# Side-chain substitutions in an antibody Fv directed at a KTSC domain

Target, a KTSC domain-containing protein from a Lentisphaerota bacterium: MHPVESSLIAKAGYDAETQTLAIQLVNSSDVYNYQGVPQDIYDGFLAAESKGSYYVSTIKAKYPALKSE

Starting Fv, with heavy (HC) and light (LC) variable domains: VH: QVQLVQSGAEVKKPGASVKVSCKASGYEVQYAWINWVRQAPGQGLEWMGNIGLYNGKTNYNEKFKNRVTMTRDTSTSTVYMELSSLRSEDTAVYYCARVWADSLGYWGQGTLVTVSS VL: DIVMTQSPDSLAVSLGERATINCKSSQSLYRSDYGKNGLTWYQQKPGQPPKLLIYWASTRASGVPDRFSGSGSGTDFTLTISSLQAEDVAVYYCQNLDPSSRTFGGGTKVEIK

Here is the predicted structure of the unmutated complex.
Amino acid sequence: MHPVESSLIAKAGYDAETQTLAIQLVNSSDVYNYQGVPQDIYDGFLAAESKGSYYVSTIKAKYPALKSE
Amino acid sequence: QVQLVQSGAEVKKPGASVKVSCKASGYEVQYAWINWVRQAPGQGLEWMGNIGLYNGKTNYNEKFKNRVTMTRDTSTSTVYMELSSLRSEDTAVYYCARVWADSLGYWGQGTLVTVSS
Amino acid sequence: DIVMTQSPDSLAVSLGERATINCKSSQSLYRSDYGKNGLTWYQQKPGQPPKLLIYWASTRASGVPDRFSGSGSGTDFTLTISSLQAEDVAVYYCQNLDPSSRTFGGGTKVEIK
């Protein structure tokens, strides 16, 4: 997990072997582990003009998540 | 540390073109989006467009769409804004700015472009 | 395009007094994807580039003093300086964050009375 320059997302991490994208939102201790996220979707997230908008429309809306803790 | 360093002042004649550079550095600079904003003397701020350093995608303000071109060089983390068919009303300070939290969080020092006959 | 209208154009305030700057947008700035309003405030001191002050309507940027606050929603937004200091003499700009517009307000010049 590493910091993200976003007003919505505090940290993100990606594991290509498991295709798991971890997202921690600002002002939350919860981590959402999105399953089956391809590398090109993660690359798109990193390159997005708005990471928050990309997250909501492309990640949150399309991939199932497992909540940690 | 995020920094944006712009090229120096330019004096141009009407009808010419100008190309202003903005060298970006800092945390995850390869993924940065760089915006261009200009300010005529004594006037407000005007958004011109932006470019993504990673993918080279551009969005232009409709007002400038036919005269502005933004490009980037990934090897030097530098973006360029070229404005063609210059007129006297294009006299302004041109700023590059890096996006942070969807806002313009980091600004270059500005580049004065003077268009005079 | 979303039109951003700031008022007043200029404002003279005594040191230690409250300064209030308004920004109205021609369309709602609420972003459902964020649950927040896409409105940013910048401060520009003479001879300097603009500086990010308040983002997403009400969140202060790092290093911005507590006397600065942003409020409002939808189409009506306010920047408040609770106790004006000499270093607060500047022009203040609002900007909408809509990807299709990204227009600035006309600016409000704040001076010491």
């Amino acid at each position: 997990m590493h910091p993200v320059e976003s007003s919505l997302i505090a940290k993100a991490g990606y594991d290509a072997e498991t295709q798991t994208l971890a997202i921690q939102l600002v002002n939350s201790s919860d981590v959402y582990n999105y399953q089956g996220v391809p590398q090109d979707i993660y690359d798109g997230f990193l390159a997005a003009e708005s990471k928050g908008s990309y997250y909501v429309s492309t990640i949150k809306a399309k991939y199932p998540a497992l909540k940690s803790e | 540390q995020v920094q944006l360093v712009q090229s120096g002042a330019e004096v141009k004649k009407p009808g010419a073109s100008v190309k202003v550079s903005c060298k970006a550095s800092g945390y995850e600079v390869q993924y940065a989006w760089i915006n261009w904003v200009r300010q005529a003397p004594g006037q407000g701020l005007e958004w011109m467009g932006n470019i993504g350093l990673y993918n080279g995608k551009t969005n232009y303000n409709e007002k400038f769409k036919n005269r502005v071109t933004m490009t980037r060089d990934t090897s030097t983390s530098t973006v360029y804004m070229e404005l063609s068919s210059l007129r006297s009303e294009d006299t302004a300070v041109y700023y590059c700015a890096r996006v942070w939290a969807d806002s313009l969080g980091y600004w270059g020092q500005g580049t004065l472009v003077t268009v005079s006959s | 395009d979303i039109v951003m209208t700031q008022s007043p154009d200029s404002l003279a305030v005594s040191l230690g007094e409250r300064a209030t700057i308004n920004c109205k947008s021609s369309q709602s700035l609420y972003r459902s994807d964020y649950g927040k309003n896409g409105l940013t405030w910048y401060q520009q001191k003479p001879g300097q580039p603009p500086k990010l002050l308040i983002y997403w309507a009400s969140t202060r940027a790092s290093g911005v003093p507590d006397r600065f606050s942003g409020s409002g929603s939808g189409t009506d937004f306010t920047l408040t300086i609770s106790s004006l200091q000499a270093e607060d003499v500047a022009v203040y700009y609002c900007q909408n964050l809509d990807p299709s517009s990204r227009t600035f307000g006309g600016g409000t010049k704040v001076e010491i009375k």

The starting site spanned the target's N-terminal loop residues Pro3 to Leu8 and a helix–loop–helix stretch from Leu46 to Val56. Its acidic Glu5 and Glu49 formed salt bridges with HC Arg98 and LC Arg102, respectively. Residues are numbered sequentially along each chain, and those without an HC or LC label belong to the target. All structures and binding outcomes were computed, not measured.

## 1. HC D102E

HC Asp102, in CDR-H3, hydrogen-bonded to Ser50. Lengthening it to glutamate left the modelled interaction essentially unchanged, and aspartate was retained. The longer side chain bonded to Ser7 and its backbone instead, apparently trading one polar partner for another.

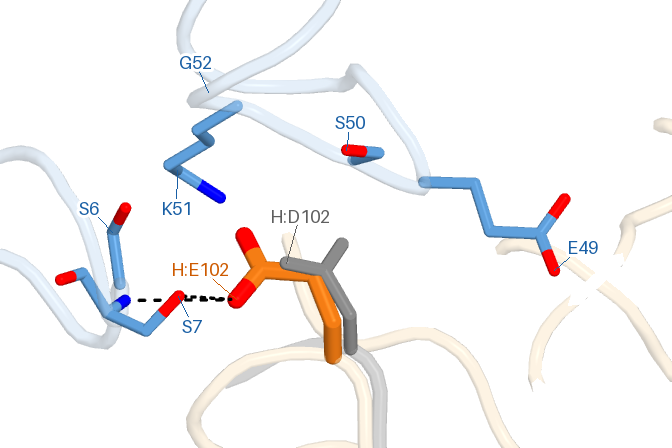
HC D102E near Ser7 and Ser50, with the old side chain in gray, the new one in orange and target residues in blue. These views use one predicted model apiece and draw its polar contacts as dashes; the text counts only contacts that most of the models share.

## 2. HC E28R

HC Glu28, in CDR-H1, only grazed His2. With arginine there, the modelled interaction got stronger, and this candidate became the running best. HC Arg28 packed against His2 and hydrogen-bonded to it, while HC Ala101 gained contact with Ser6. The long, flexible side chain probably reached the target's N-terminus more easily.

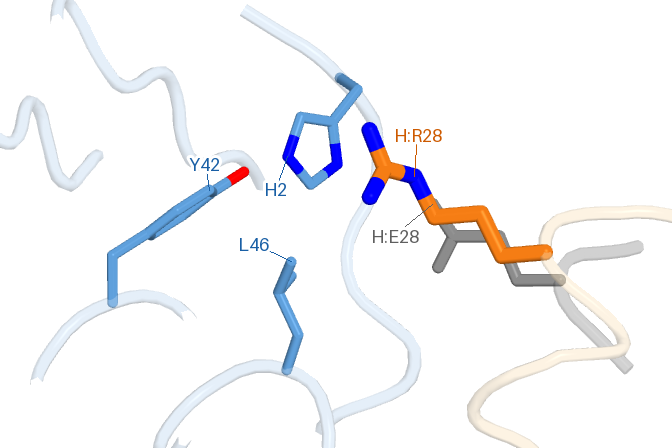
HC E28R with His2, Tyr42 and Leu46.

## 3. HC Y31E

HC Tyr31, in CDR-H1, lay against the helix residues Leu46 and Ala47. Glutamate strengthened the modelled interaction and was carried forward. It kept the Leu46 contact and added a salt bridge to Lys51, which likely outweighed the loss of the ring and of several LC contacts with Ser7 and Ser53.

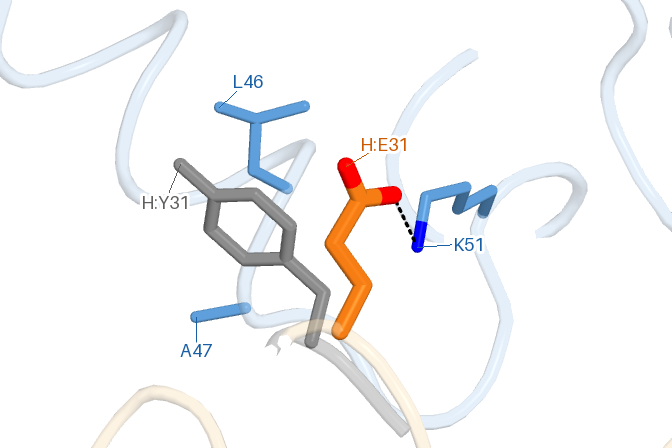
HC Y31E with Leu46, Ala47 and Lys51.

## 4. LC Y34L

LC Tyr34, in CDR-L1, hydrogen-bonded to Ser50 and Ser53 and rested on Gly52. The leucine candidate was predicted to bind about as well, and the running best stood. Leucine only brushed the target, but bonds appeared from HC Tyr54 to Asp43 and from LC Lys36 to the Ser7 backbone. Either these compensated or the tyrosine's bonds had contributed little.

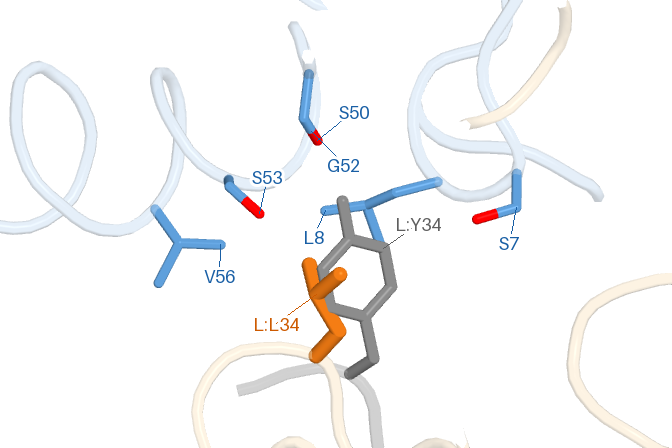
LC Y34L with Leu8, Ser50, Gly52, Ser53 and Val56.

## 5. HC Y106E

HC Tyr106, at the end of CDR-H3, made marginal contact with Glu5. Glutamate made the modelled interaction much weaker and was discarded. It found no stable partner, and HC Tyr27 lost its hold on Pro3 and Glu5. The tyrosine may have supported the neighboring loop, and a new negative charge near Glu5 may also have been unfavorable.

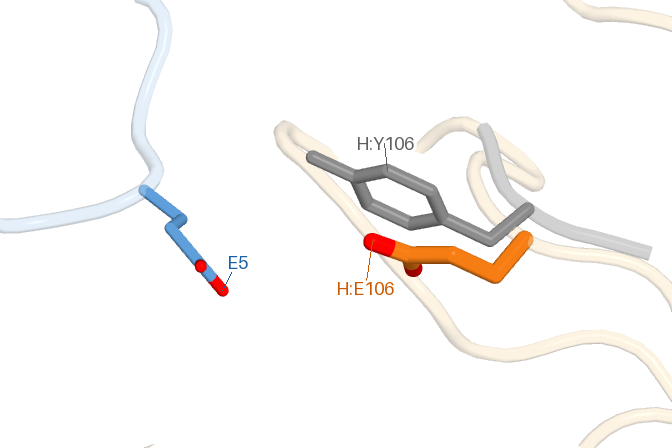
HC Y106E with Glu5.

## 6. HC Y54W

HC Tyr54, in CDR-H2, covered Leu46 and Ala47. Substituting tryptophan made no appreciable difference to the modelled interaction, so tyrosine stayed. The larger ring packed on the same residues, suggesting that either aromatic side chain sufficed for this nonpolar patch.

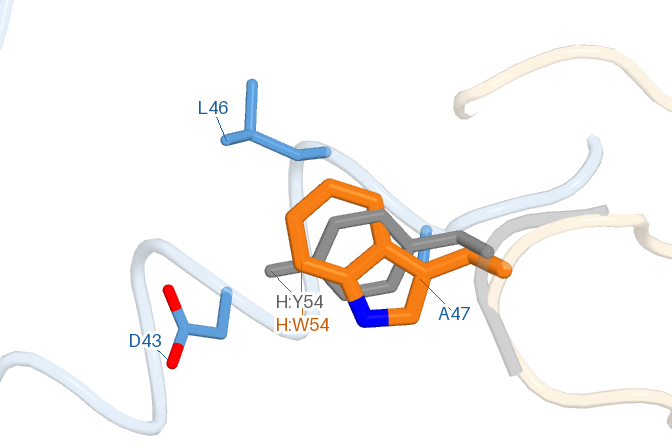
HC Y54W with Asp43, Leu46 and Ala47.

## 7. HC R28Y

In the running best, HC Arg28 packed against His2. A much weaker modelled interaction followed its replacement by tyrosine, and arginine was kept. The ring lay on both His2 and Pro3, but adjacent HC Tyr27 lost its packing and backbone hydrogen bond at Pro3. The new contact seemed to displace a more valuable one.

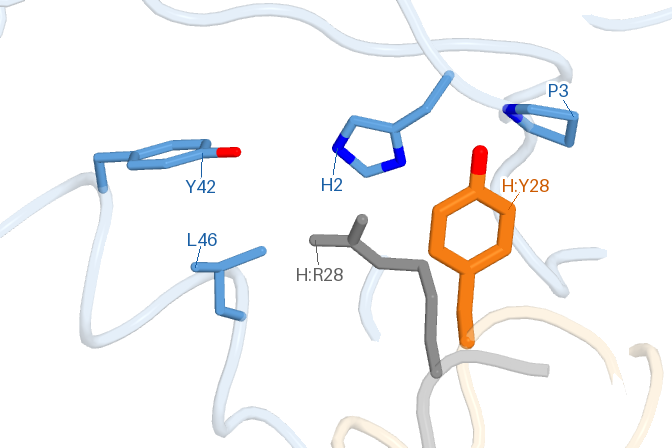
HC R28Y with His2, Pro3, Tyr42 and Leu46.

## 8. HC Y27I

HC Tyr27, in CDR-H1, hydrogen-bonded to the Pro3 backbone and packed on Pro3 and Glu5. With isoleucine, the modelled interaction weakened sharply, and the candidate was dropped. The shorter side chain, lacking a hydroxyl, made no lasting contact. The salt bridge from HC Glu31 and the helix packing of HC Tyr54 also disappeared, suggesting that HC Tyr27 helped seat the wider heavy-chain surface.

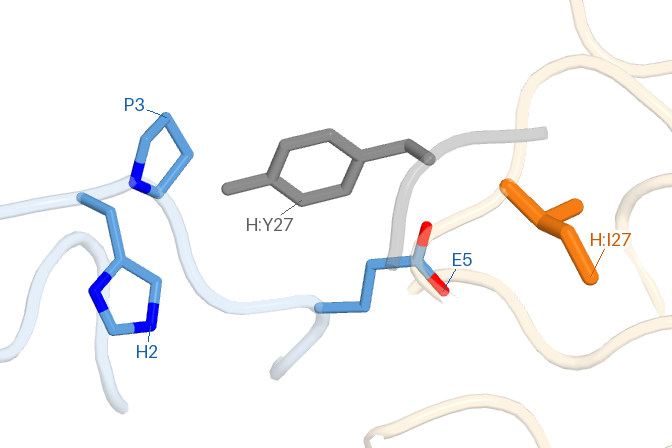
HC Y27I with His2, Pro3 and Glu5.

## 9. HC E31D

HC Glu31 touched Leu46 and paired with Lys51. Shortening it to aspartate greatly weakened the modelled interaction, so glutamate remained. Aspartate still touched Leu46 but formed no salt bridge, and HC Tyr27, Tyr54 and Ala101 each lost packing. One methylene shorter, it probably fell short of Lys51 while lacking the original tyrosine's packing surface.

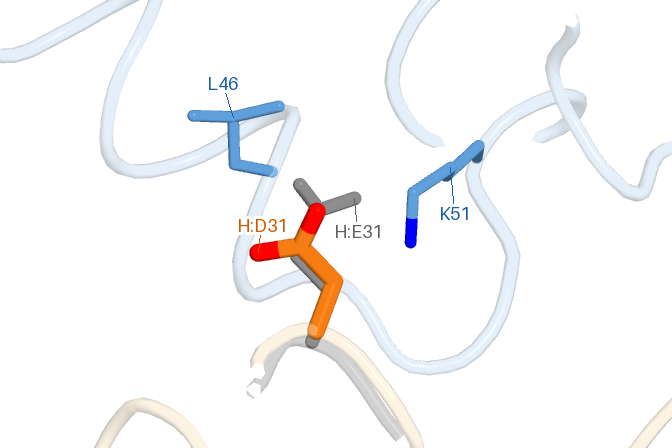
HC E31D with Leu46 and Lys51.

## 10. LC Y34H

LC Tyr34, with its bonds to Ser50 and Ser53 and its packing on Gly52, was changed to histidine. The modelled interaction became stronger, giving a new running best. Histidine packed on Gly52 and Ser53 without those bonds. LC Asp33 now packed on and bonded to Ser53, and HC Tyr54 bonded to Asp43. The compact ring may have kept packing that leucine lacked while leaving more room for LC Asp33 than tyrosine had.

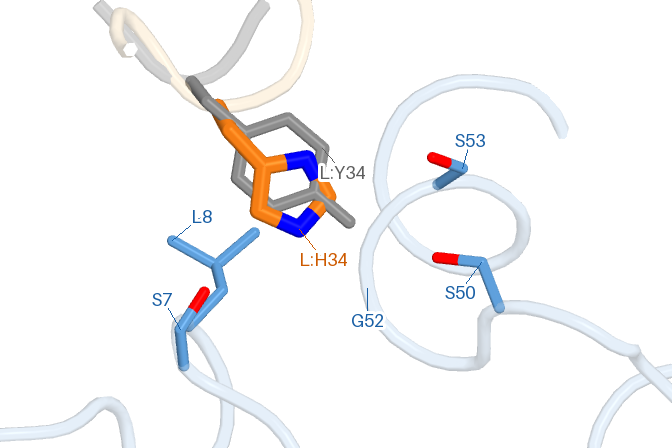
LC Y34H with Ser50, Gly52 and Ser53.

## 11. LC R31L

LC Arg31, in CDR-L1, hydrogen-bonded to Ser53. Leucine produced a far weaker modelled interaction and was not adopted. It made no consistent target contact, and the backbone bond between HC Ala101 and Glu5 was lost too. Engaging Ser53 from here apparently required a long hydrogen-bond donor.

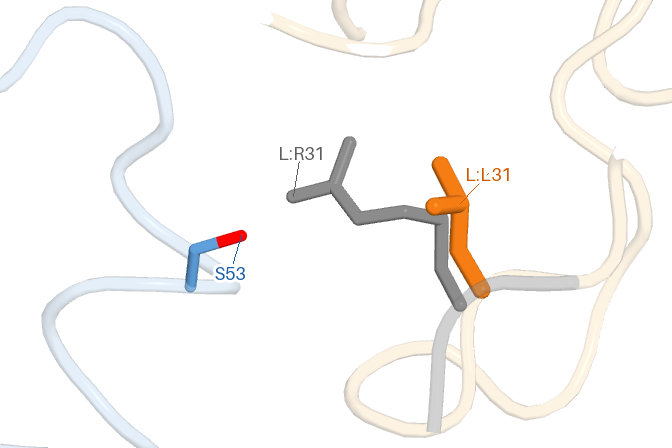
LC R31L with Ser53.

## 12. HC V99E

HC Val99, in CDR-H3, lightly touched Glu5 and Glu49. The modelled interaction got weaker with glutamate, and valine was retained. The new side chain pressed against Glu49, bringing like charges together, and their repulsion was the likely cost.

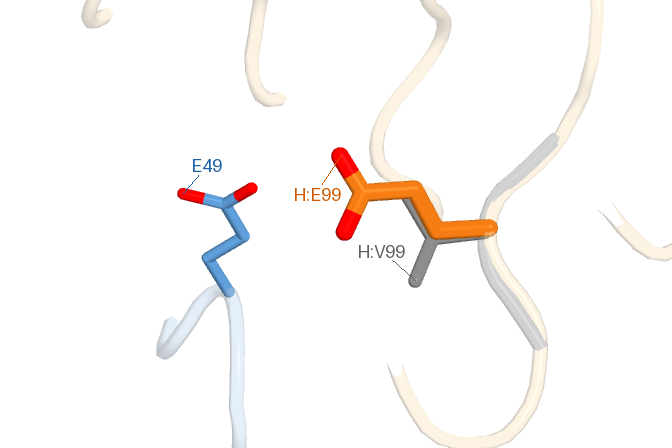
HC V99E with Glu49.

## 13. HC D102L

HC Asp102 still hydrogen-bonded to Ser50. When leucine replaced it, the modelled interaction was far weaker, and the running best was unchanged. No reliable binding geometry emerged, so new contacts could not be assigned. Since glutamate had been tolerated, this position probably needed a polar, perhaps specifically acidic, group facing the target's serines.

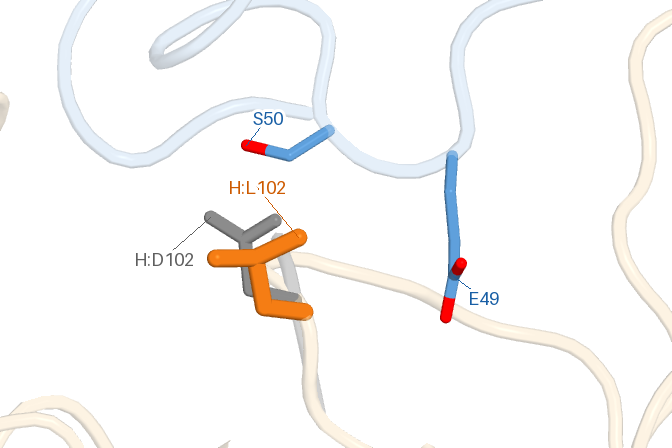
HC D102L, overlaid on the earlier design's pose, with Glu49 and Ser50.

## 14. HC N59K

HC Asn59, in CDR-H2, had only slight contact with Glu49. With lysine the modelled interaction held level, and the substitution was not kept. Lysine formed a salt bridge to Glu49, while HC Tyr54 lost its bond to Asp43. Glu49 was already engaged by HC Asn50 and LC Arg102, so another partner may have added little.

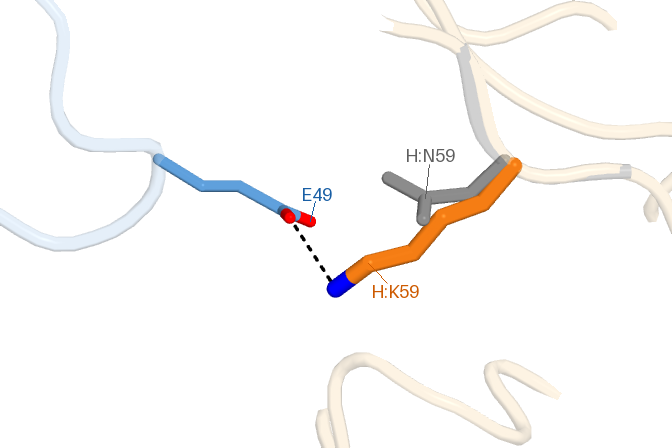
HC N59K with Glu49.

## 15. LC K36M

LC Lys36, in CDR-L1, by now only skimmed Ser7. Methionine neither strengthened nor weakened the modelled interaction noticeably, and lysine stayed. The new side chain sat loosely beside Ser7 and Leu8, consistent with a peripheral position where charge mattered little.

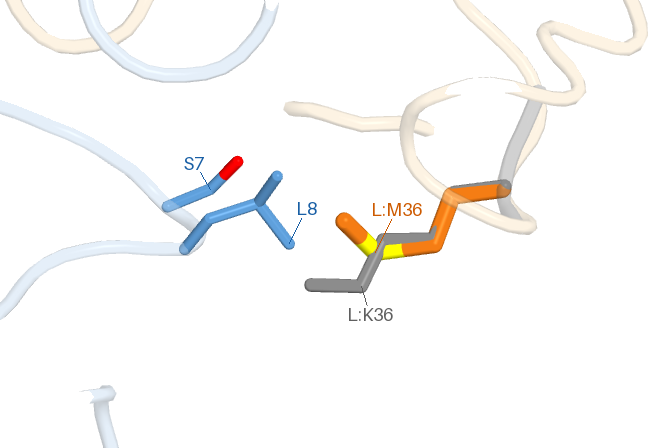
LC K36M with Ser7 and Leu8.

## 16. HC A101K

HC Ala101, in CDR-H3, packed on Ser6 and shared a backbone-to-backbone hydrogen bond with Glu5. The modelled interaction was much the same with lysine, which was not carried forward. Lysine packed on Glu5 and Ser6 but made neither the backbone bond nor a salt bridge, and LC Trp56 lost its packing on Ser7. Gains and losses appeared to cancel.

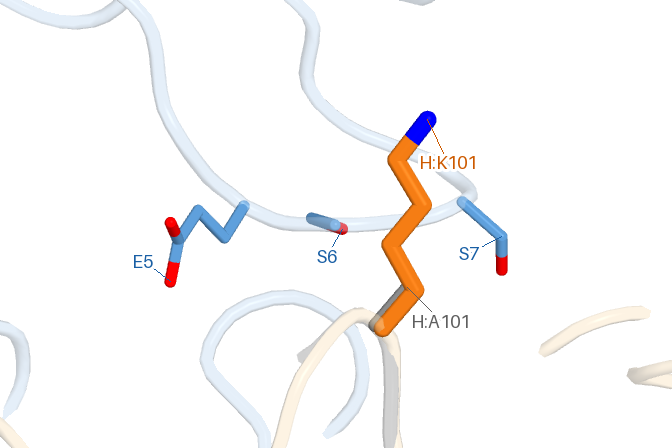
HC A101K with Glu5, Ser6 and Ser7.

## The resulting design

The best design overall was candidate 10, combining HC E28R/Y31E with LC Y34H. Its modelled interaction was much stronger than that of the starting Fv, and its interface was predicted with confidence.

Final sequence: VH: QVQLVQSGAEVKKPGASVKVSCKASGYRVQEAWINWVRQAPGQGLEWMGNIGLYNGKTNYNEKFKNRVTMTRDTSTSTVYMELSSLRSEDTAVYYCARVWADSLGYWGQGTLVTVSS VL: DIVMTQSPDSLAVSLGERATINCKSSQSLYRSDHGKNGLTWYQQKPGQPPKLLIYWASTRASGVPDRFSGSGSGTDFTLTISSLQAEDVAVYYCQNLDPSSRTFGGGTKVEIK

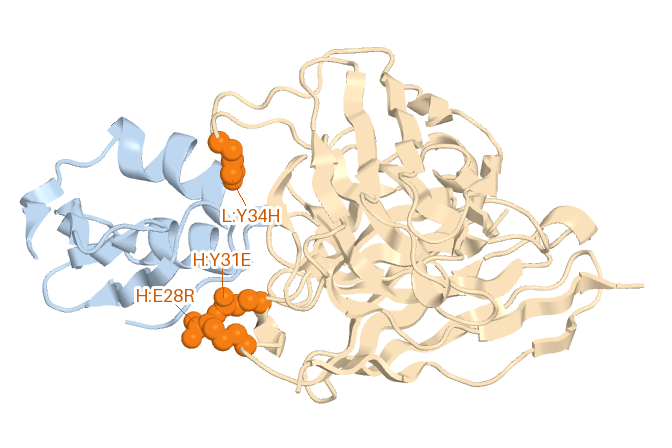
The final complex, with the target in pale blue, the binder in pale orange and side chains that differ from the start as orange spheres.

## What the predictions favored

At the target's N-terminus, the predictions favored tyrosine at HC 27, bonded to and packed on Pro3, with a flexible arginine at HC 28 reaching His2. Along the Leu46 helix, they favored an aromatic ring at HC 54 and an acid at HC 31 long enough to pair with Lys51. The serines called for polar partners: an acid at HC 102 for Ser50 or Ser7, and arginine at LC 31 for Ser53. A compact histidine ring at LC 34 best suited Gly52 and Ser53.

The final interface also relied on contacts that were never varied. HC Arg98 and Trp100 engaged Glu5, HC Asn50 and LC Arg102 engaged Glu49, and HC Trp33 lay along Ala47 to Glu49. LC Asp33 met Ser53 and Val56, and LC Trp56 met Ser7.

The predictions disfavored acids at HC 99 and HC 106 near the target's glutamates, a ring at HC 28, a shortened acid at HC 31, and aliphatic replacements at HC 27, HC 102 and LC 31. Extra contacts alone did not ensure stronger predicted binding, particularly when they duplicated or displaced existing ones.